Antibody Fv variants against a Caldalkalibacillus TrmB domain protein

The target was the transcription regulator TrmB N-terminal domain-containing protein from Caldalkalibacillus.

Target sequence: MPCTQPESFLSSTEIRFYLQALLDQPLTETELSKQVQHPLFKVRSTVRELARLGYVQQEEHVSLTEKGLTYLRGAQETQDT

Starting heavy (HC) and light (LC) variable domains, each numbered sequentially: VH: EVQLVQSGAEVKKPGASVKVSCKASGYTFLLYSMHWVRQAPGQGLEWMGRIRPVSGKTNYAQKFQGRVTMTRDTSISTAYMELSRLRSDDTAVYYCARNVMDYWGQGTLVTVSS VL: QSVLTQPPSVSEAPRQRVTISCSGSSSNAGEIRIHWYQQLPGKAPKLLIYYNHYRFAGVSDRFSGSKSGTSASLAISGLQSEDEADYYCAAADSRTGEWVFGGGTKLTVL

Modelled complex:
């Protein structure tokens, strides 16, 4: 097993959905809410969890970390089979 | 397969406007940003701006602010770039490119001549 | 404003290795993430490397990217005549989301 993920209430599909939305630019939580079409309270909760997992960081904008990029690339490349 | 197919070449006079289309297929149009990039003959790539299809929100390069308008029609998965008050130095190939510019359209030559 | 500086040209013999540099001049607080594009003569650009070092799908492992500080490099090993092209680095400004391209580097395989 190449890589294990920390336990989370987020599915791998939902994690990828959020991280993909950040790929070409960092977004504020409001912008991310519009991009993923989720209510702001859910986006705030999701971003907090993504940050806890180490996949994003946040100042004014939510942005991908190296760990988040590695997760996104790994989930796309290795492993549906 | 992801494809971005752009409208055909255009010849314009100075002072006119041009609107270039970019029709996307092979992916979920709403989920990925669309960039517009131009390249004057013999020159490098120049980023013009980006639109987010789900909201229609745009970010324009400062150089083009006030002359460029980027829109989309989500029902036909098509992005548009309109450049107004054309001048001869706007002669270039105009590309659409999605996301981190991982896929590019074939380019649209716009020639501006008197 | 962010600026990405590339050498205007590089050349190297077939089968050798070449590097193309991309230097950022920036006072931004955020980390600059560099993407690399190849443009063959008369063609649209295509993505080679994104986020400093991830190879895009279908790109040969002869292409690799690296970054140290504000300086990034694209390396091409085993040079082939088909690698003659213009190469661009690009980055998004982390504060504004605006993108900028480097000036481009013409690669000649001698």
């Amino acid at each position: 097993m190449p890589c294990t993920q920390p336990e989370s209430f987020l599915s791998s599909t939902e994690i990828r959905f959020y991280l993909q939305a950040l790929l070409d630019q960092p977004l504020t939580e409001t912008e991310l809410s519009k991009q993923v079409q989720h209510p702001l309270f859910k986006v705030r909760s999701t971003v907090r969890e993504l940050a806890r997992l180490g996949y994003v960081q946040q100042e004014e904008h939510v942005s991908l970390t190296e760990k988040g990029l590695t997760y996104l690339r790994g989930a796309q490349e290795t492993q549906d089979t | 397969e992801v494809q971005l197919v752009q409208s055909g070449a255009e010849v314009k006079k100075p002072g006119a406007s041009v609107k270039v289309s970019c029709k996307a297929s092979g992916y979920t149009f709403l989920l990925y940003s669309m960039h517009w990039v131009r390249q004057a003959p013999g020159q490098g790539l120049e980023w013009m701006g980006r639109i987010r299809p789900v909201s229609g929100k745009t970010n324009y390069a400062q150089k083009f602010q006030g002359r460029v308008t980027m829109t989309r029609d989500t029902s036909i998965s098509t992005a548009y770039m309109e450049l107004s008050r054309l001048r001869s130095d706007d002669t270039a190939v105009y590309y659409c490119a999605r996301n981190v510019m991982d896929y590019w359209g074939q380019g649209t030559l716009v020639t501006v001549s008197s | 404003q962010s600026v990405l500086t590339q050498p205007p040209s590089v050349s190297e013999a077939p089968r050798q290795r070449v590097t193309i540099s991309c230097s950022g001049s920036s006072s931004n607080a955020g980390e600059i993430r560099i993407h690399w594009y190849q443009q063959l003569p008369g063609k649209a650009p295509k993505l080679l490397i994104y986020y400093n070092h991830y190879r895009f799908a279908g790109v040969s492992d002869r292409f690799s990217g690296s970054k140290s500080g504000t300086s990034a490099s694209l390396a091409i090993s085993g040079l082939q005549s088909e690698d003659e092209a213009d190469y661009y680095c690009a980055a998004a400004d982390s504060r504004t989301g605006e993108w900028v391209f480097g000036g481009g580097t013409k690669l000649t395989v001698l």

All structures and binding effects were computed rather than measured, and may be mistaken.

1. With HC p.Asn59Tyr, predicted affinity diminished versus the parent, here the starting design. HC Asn59, in CDR-H2, had only grazed target Gln25. The tyrosine variant could not be placed reliably on the target, so its contacts offered no explanation. Asparagine was kept.

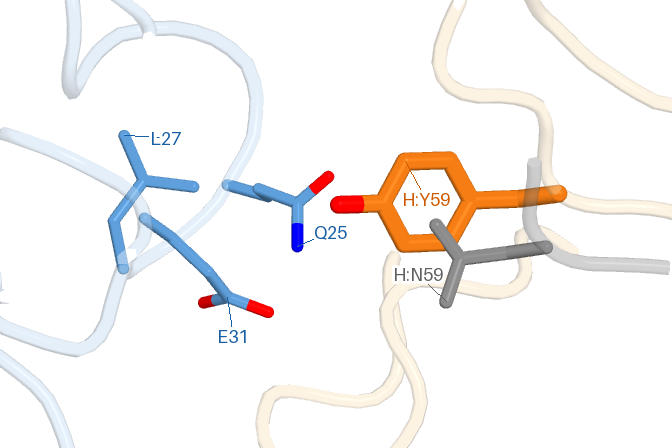
HC p.Asn59Tyr with target Gln25, Leu27 and Glu31, showing the old side chain in gray, the new one in orange and target residues in blue. In every panel, a dashed line is a polar contact in that particular model; the text counts only contacts that most of the models share.

2. With LC p.Tyr54Phe, predicted binding went up. The CDR-L2 tyrosine had rested against target Leu69 and Arg73 and hydrogen-bonded to Thr70. Phenylalanine gave up that bond and lay against Glu66, Leu69 and Thr70 of the same target helix. This suggested that the site suited a plain aromatic ring, perhaps because the hydroxyl's bond did not repay the cost of shedding its water. The variant became the parent.

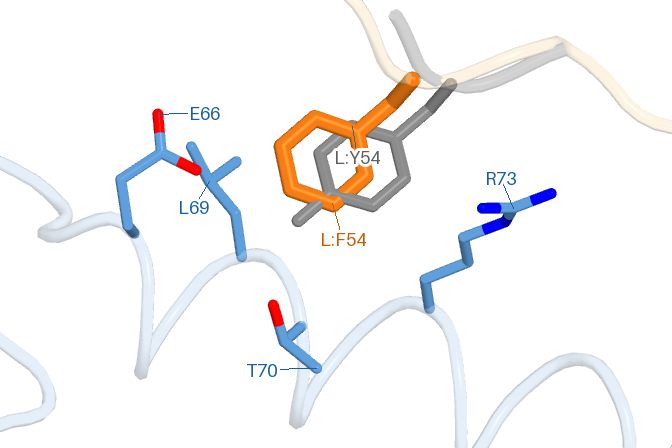
LC p.Tyr54Phe with target Glu66, Leu69, Thr70 and Arg73.

3. The LC p.Gly97Leu variant's modelled grip on the target was far looser than before. Glycine at this CDR-L3 position had just brushed target Gln25, whereas leucine packed against it, and HC Leu31 gained a backbone hydrogen bond to target Gln35. These added contacts did not explain so large a loss. The mutation was dropped.

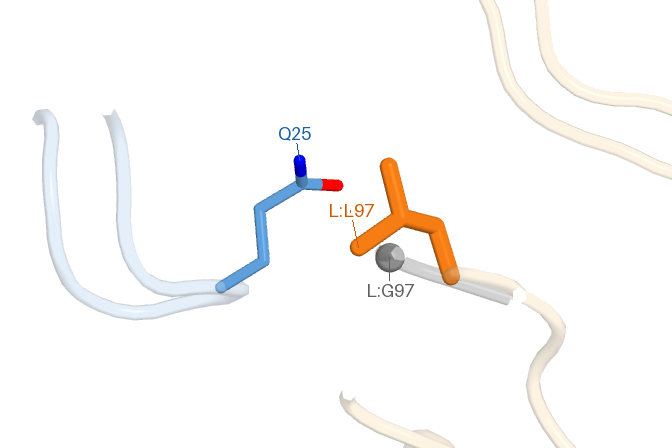
LC p.Gly97Leu with target Gln25.

4. The LC p.Ala92Tyr variant's affinity was predicted to rise above the parent's. The small CDR-L3 alanine had scarcely reached target Asp24. Tyrosine extended along the target loop, packing against Gln25 and Pro26 and hydrogen-bonding to Gln25. Elsewhere, HC His35 lost its hydrogen bond to target Asp24, HC Val100 its packing on that residue, and LC Arg33 its bond to the backbone of target Leu64. Covering more of the loop with a ring apparently outweighed those losses, and the mutation was carried forward.

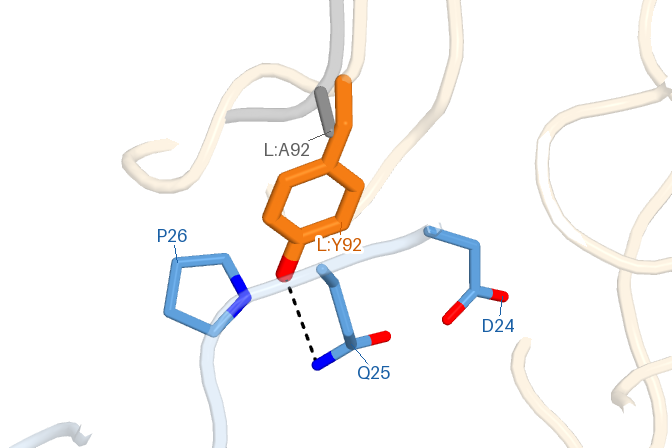
LC p.Ala92Tyr with target Asp24, Gln25 and Pro26.

5. With HC p.Val100Leu, the parent's predicted affinity was retained. The CDR-H3 valine had been in only marginal contact with target Leu23 and Asp24. The longer leucine packed against both, and HC His35 regained its hydrogen bond to target Asp24. The closer fit brought no clear benefit, and the parent stood.

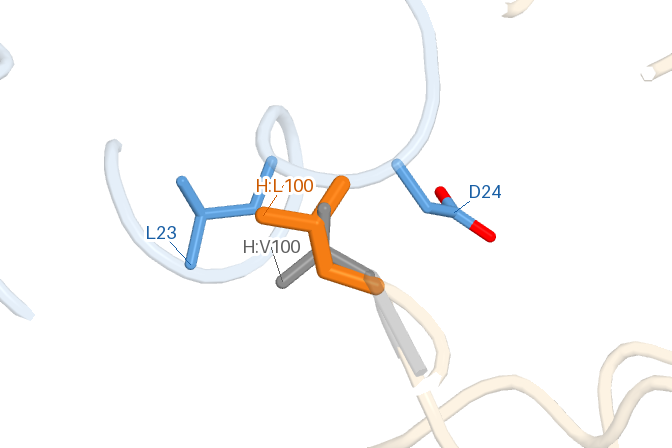
HC p.Val100Leu with target Leu23 and Asp24.

6. With LC p.Gly97Arg, computed binding stayed put. Neither glycine nor arginine held a lasting contact with the target, and glycine was kept. Since this CDR-L3 position accepted a long, charged side chain, bulk alone seemed an unlikely reason for the earlier leucine result, although the parent had changed in between.

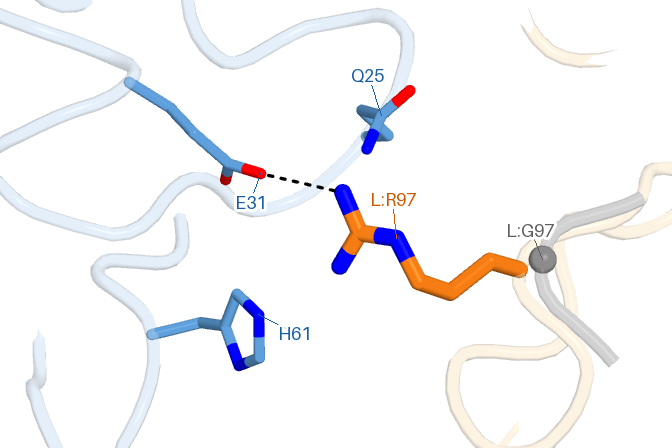
LC p.Gly97Arg with target Gln25, Glu31 and His61.

7. The LC p.Tyr51Met variant's predicted grip was much looser than the parent's. The CDR-L2 tyrosine had packed against target Leu23 and Leu69 while hydrogen-bonding to the Leu23 backbone. Methionine kept the nonpolar contacts but lost the bond, and a new salt bridge between HC Lys57 and target Glu31 did not compensate. The hydroxyl, the rigid ring or both probably mattered, and tyrosine stayed.

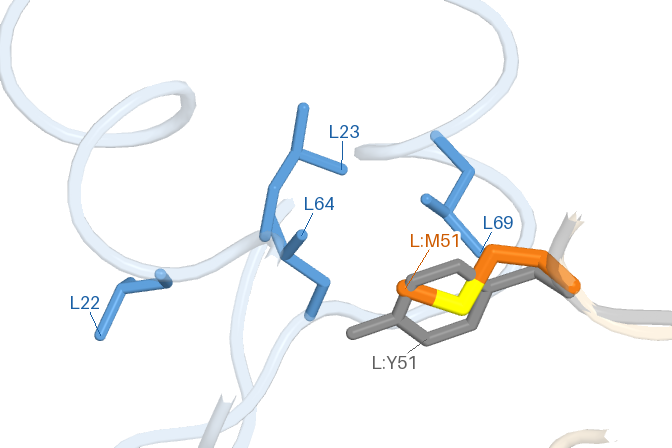
LC p.Tyr51Met with target Leu22, Leu23, Leu64 and Leu69.

8. The LC p.Tyr50Phe variant's affinity was expected to stay level with the parent's. This framework residue lay against target Arg73 as tyrosine and against target Leu23 as phenylalanine. The salt bridge from HC Lys57 to target Glu31 also appeared. One packing partner seemed about as useful as the other, and the mutation was not adopted.

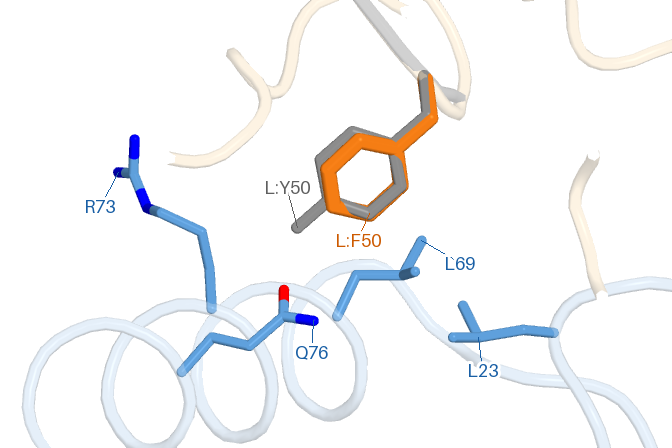
LC p.Tyr50Phe with target Leu23, Leu69, Arg73 and Gln76.

9. With HC p.Leu31Asn/p.Asn99Gln/p.Val100Leu, predicted affinity improved over the parent. In CDR-H1, HC Leu31 had packed against target Phe17 and made a backbone hydrogen bond to target Gln35; asparagine made a backbone bond to target Gln20 instead. In CDR-H3, HC Asn99 had only leaned on target Leu23. Glutamine, one methylene longer, hydrogen-bonded to both the backbone and side chain of target Gln20 and packed against Leu23 and Asp24. HC Leu100 replaced valine's slight contacts with packing on target Leu23 and a backbone bond to Asp24. HC His35 regained its bond to target Asp24, while HC Arg52 lost its salt bridge to that residue and LC Trp99 its bond to that residue's backbone. The new bonds around target Gln20 plausibly helped. HC p.Val100Leu alone had been neutral, so the gain seemed to need at least one of the other mutations, but neither was isolated. All three were carried forward.

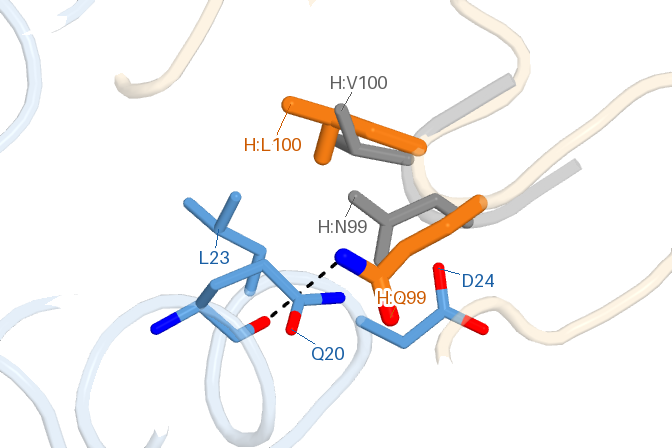
HC p.Asn99Gln/p.Val100Leu with target Gln20, Leu23 and Asp24.

10. With HC p.Tyr32Leu/HC p.Arg52Gly/LC p.Arg33Thr, predicted binding went down sharply. In the parent, HC Tyr32 (CDR-H1) lay against target Gln20, HC Arg52 (CDR-H2) hydrogen-bonded to target Gln35, and LC Arg33 (CDR-L1) skimmed target Leu64, Glu66 and Leu69. The variant gave no dependable bound structure. Removing the ring or loosening CDR-H2 with glycine might have contributed, but no single mutation could be blamed, and all were discarded.

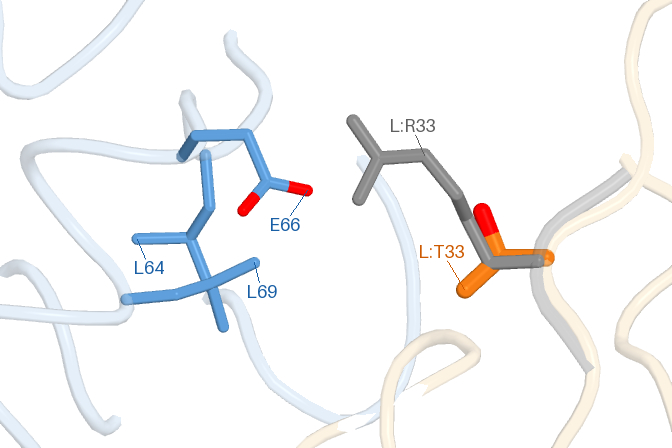
LC p.Arg33Thr with target Leu64, Glu66 and Leu69, the variant superimposed on the parent's pose.

11. The HC p.Arg52Phe variant's modelled grip was no tighter or looser than before. Phenylalanine lost the arginine's hydrogen bond to target Gln35 and only brushed Gln25 and Gln35, while HC Asn31 gained a backbone bond to target Gln35. The positive charge at this CDR-H2 position thus appeared dispensable in this parent, which was left unchanged.

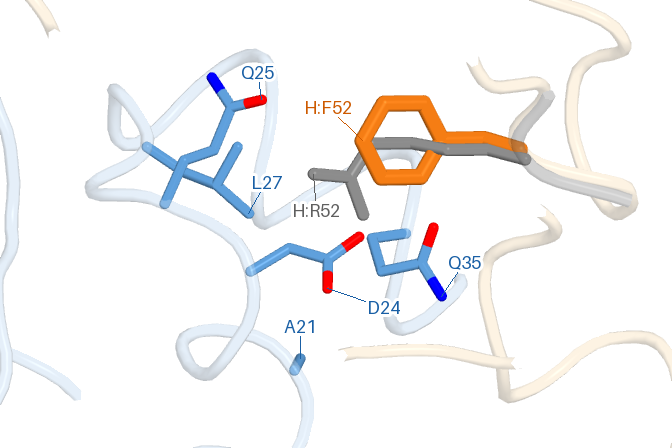
HC p.Arg52Phe with target Ala21, Asp24, Gln25, Leu27 and Gln35.

12. The LC p.Phe56Met variant's affinity was predicted to remain level with the parent's. The CDR-L2 phenylalanine had made glancing contact with target Gln76, and methionine made no consistent contact. There was apparently little to lose at this edge of the interface. Phenylalanine was kept.

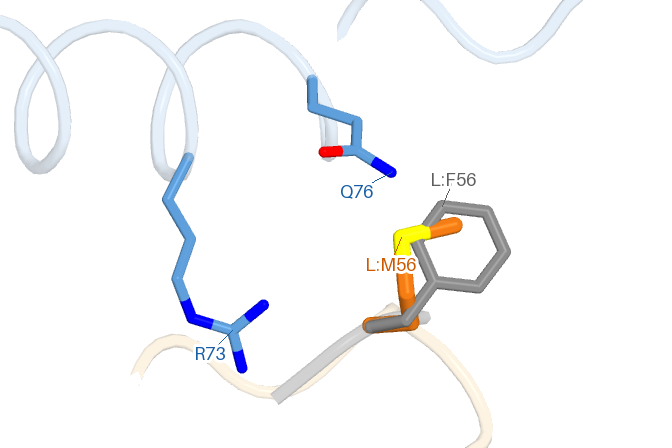
LC p.Phe56Met with target Arg73 and Gln76.

13. With LC p.Tyr51Met, now on the parent carrying the three HC mutations, predicted affinity diminished. Methionine again packed against target Leu23 and Leu69 without the tyrosine's bond to the Leu23 backbone. LC Arg33 gained a bond to the backbone of target Leu64, and LC Phe54 lost its packing on target Glu66. The penalty was smaller than in variant 7, but its recurrence supported a role for this tyrosine beyond nonpolar contact. The mutation was dropped.

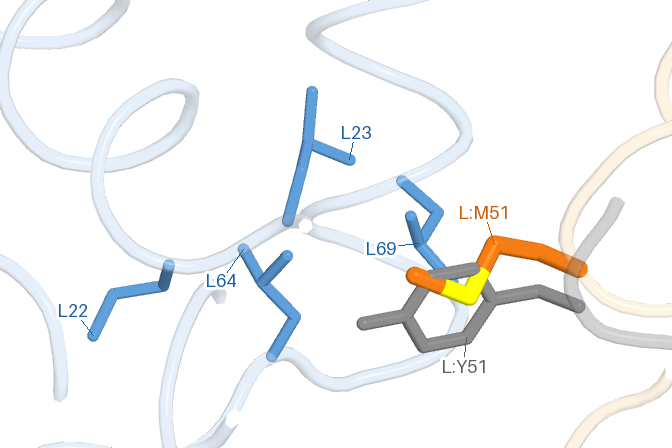
LC p.Tyr51Met with target Leu22, Leu23, Leu64 and Leu69.

14. With HC p.Tyr32Phe, computed binding held steady. Both rings sat against target Gln20, which suggested that the hydroxyl added little at this CDR-H1 position. The parent kept its tyrosine.

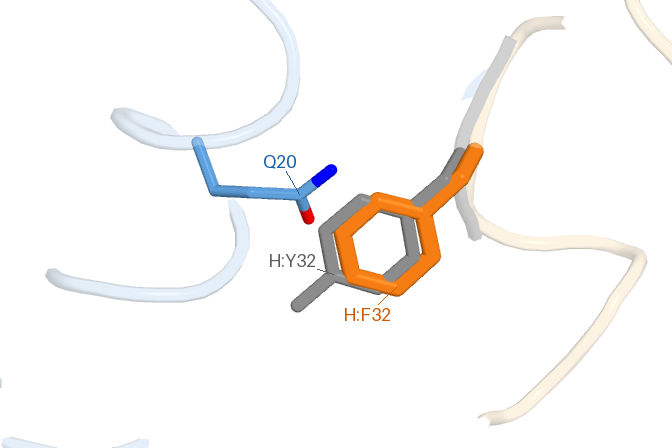
HC p.Tyr32Phe with target Gln20.

15. The LC p.Phe56Gln variant's predicted grip was about as tight as before. The faint contact with target Gln76 disappeared, and glutamine found no stable partner. With aromatic, flexible nonpolar and polar side chains all faring alike, this CDR-L2 position seemed to contribute little. The parent stood.

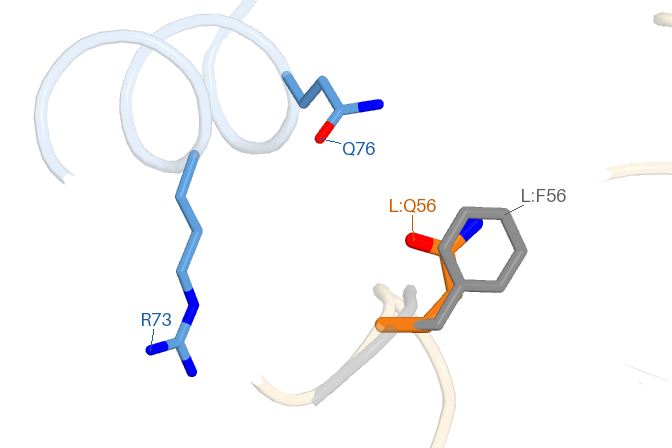
LC p.Phe56Gln with target Arg73 and Gln76.

16. The LC p.Arg33Asn variant's affinity was expected to match the parent's. The CDR-L1 arginine had only grazed target Leu64, Glu66 and Leu69, and the shorter asparagine had no persistent contact. The arginine had formed no salt bridge with target Glu66, which may explain why its charge was not missed. The mutation was not adopted.

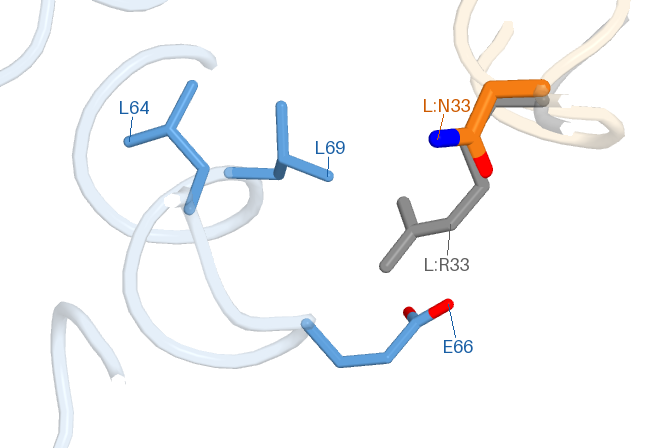
LC p.Arg33Asn with target Leu64, Glu66 and Leu69.

17. With HC p.Arg50Gln, predicted affinity was retained. The CDR-H2 arginine had hydrogen-bonded to target Gln25, and glutamine bonded to the neighbouring Asp24 instead. Exchanging one bond to this target loop for another looked like an even trade, and arginine stayed.

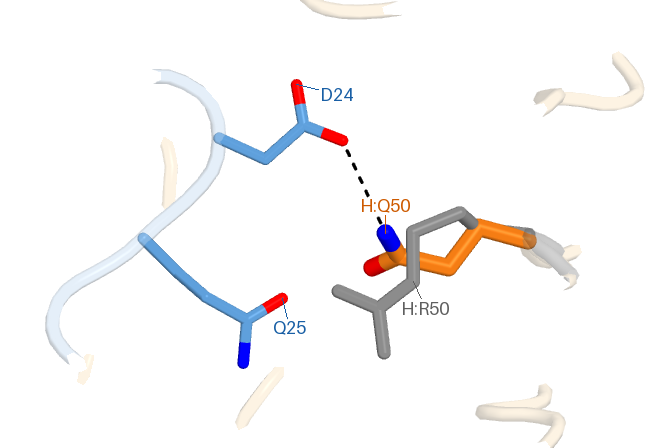
HC p.Arg50Gln with target Asp24 and Gln25.

18. With HC p.Arg52Val/LC p.Tyr92Phe/LC p.Gly97Arg, modelled binding stayed where it was. HC Val52 packed against target Gln35 in place of the arginine's hydrogen bond. LC Phe92 still covered target Gln25 and Pro26 but lost the bond to Gln25. Where glycine had made no lasting contact, LC Arg97 bonded to the backbone of target Pro26 and both bonded to and packed against target His61. Elsewhere, HC Tyr32 gained a bond to the side chain of target Gln20 as HC Gln99 lost one, and LC Trp99 regained its bond to the backbone of target Asp24. Gains and losses may have cancelled, and the parent was kept.

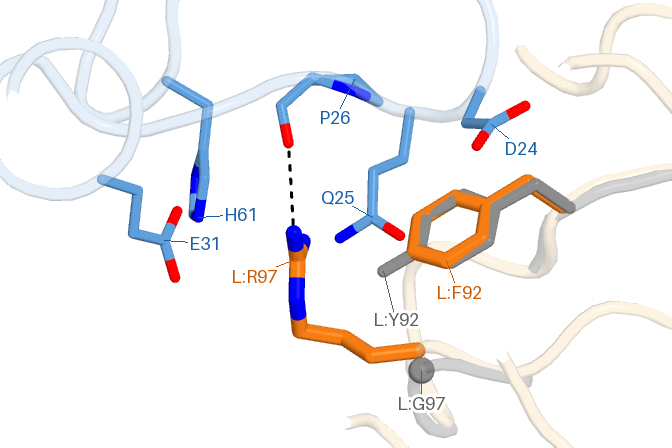
LC p.Tyr92Phe/p.Gly97Arg with target Asp24, Gln25, Pro26, Glu31 and His61.

The best design overall was variant 9, which carried HC p.Leu31Asn/p.Asn99Gln/p.Val100Leu and LC p.Tyr54Phe/p.Ala92Tyr. It was predicted to bind far better than the starting design, and its interface was modelled with confidence.

Final sequences: VH: EVQLVQSGAEVKKPGASVKVSCKASGYTFLNYSMHWVRQAPGQGLEWMGRIRPVSGKTNYAQKFQGRVTMTRDTSISTAYMELSRLRSDDTAVYYCARQLMDYWGQGTLVTVSS VL: QSVLTQPPSVSEAPRQRVTISCSGSSSNAGEIRIHWYQQLPGKAPKLLIYYNHFRFAGVSDRFSGSKSGTSASLAISGLQSEDEADYYCAAYDSRTGEWVFGGGTKLTVL

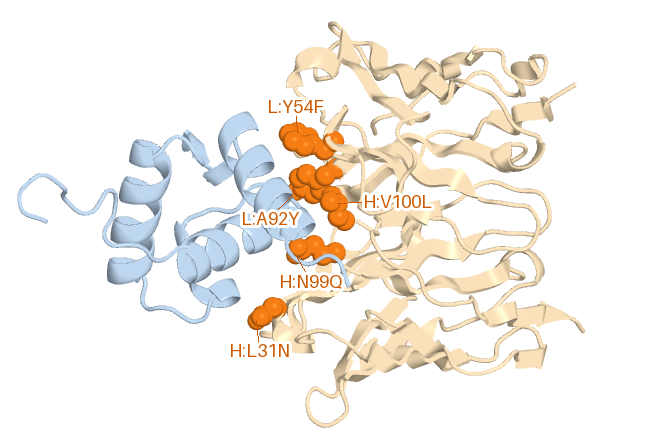
The whole final complex, with the target pale blue, the binder pale orange and the side chains that differ from the start as orange spheres.

The predictions favored a binder that surrounded the target stretch from Gln20 to Pro26 with hydrogen bonds and close packing. HC Asn31, Gln99 and Leu100 were favored as a set against target Gln20, Leu23 and Asp24, with either tyrosine or phenylalanine at HC position 32. HC Ser33, HC His35 and LC Trp99 also met target Asp24, although they were never varied. At LC position 92, an aromatic ring over target Gln25 and Pro26 was preferred to alanine. In CDR-L2, the predictions favored LC Tyr51, which bridged target Leu23 and Leu69 and bonded to the Leu23 backbone, and the hydroxyl-free LC Phe54 against the helix bearing target Leu69.

They disfavored methionine at LC position 51, leucine at LC position 97, tyrosine at HC position 59, and the combination HC p.Tyr32Leu/HC p.Arg52Gly/LC p.Arg33Thr. The single mutations tried at HC positions 50 and 52 and LC positions 33, 50 and 56 left predicted binding about the same.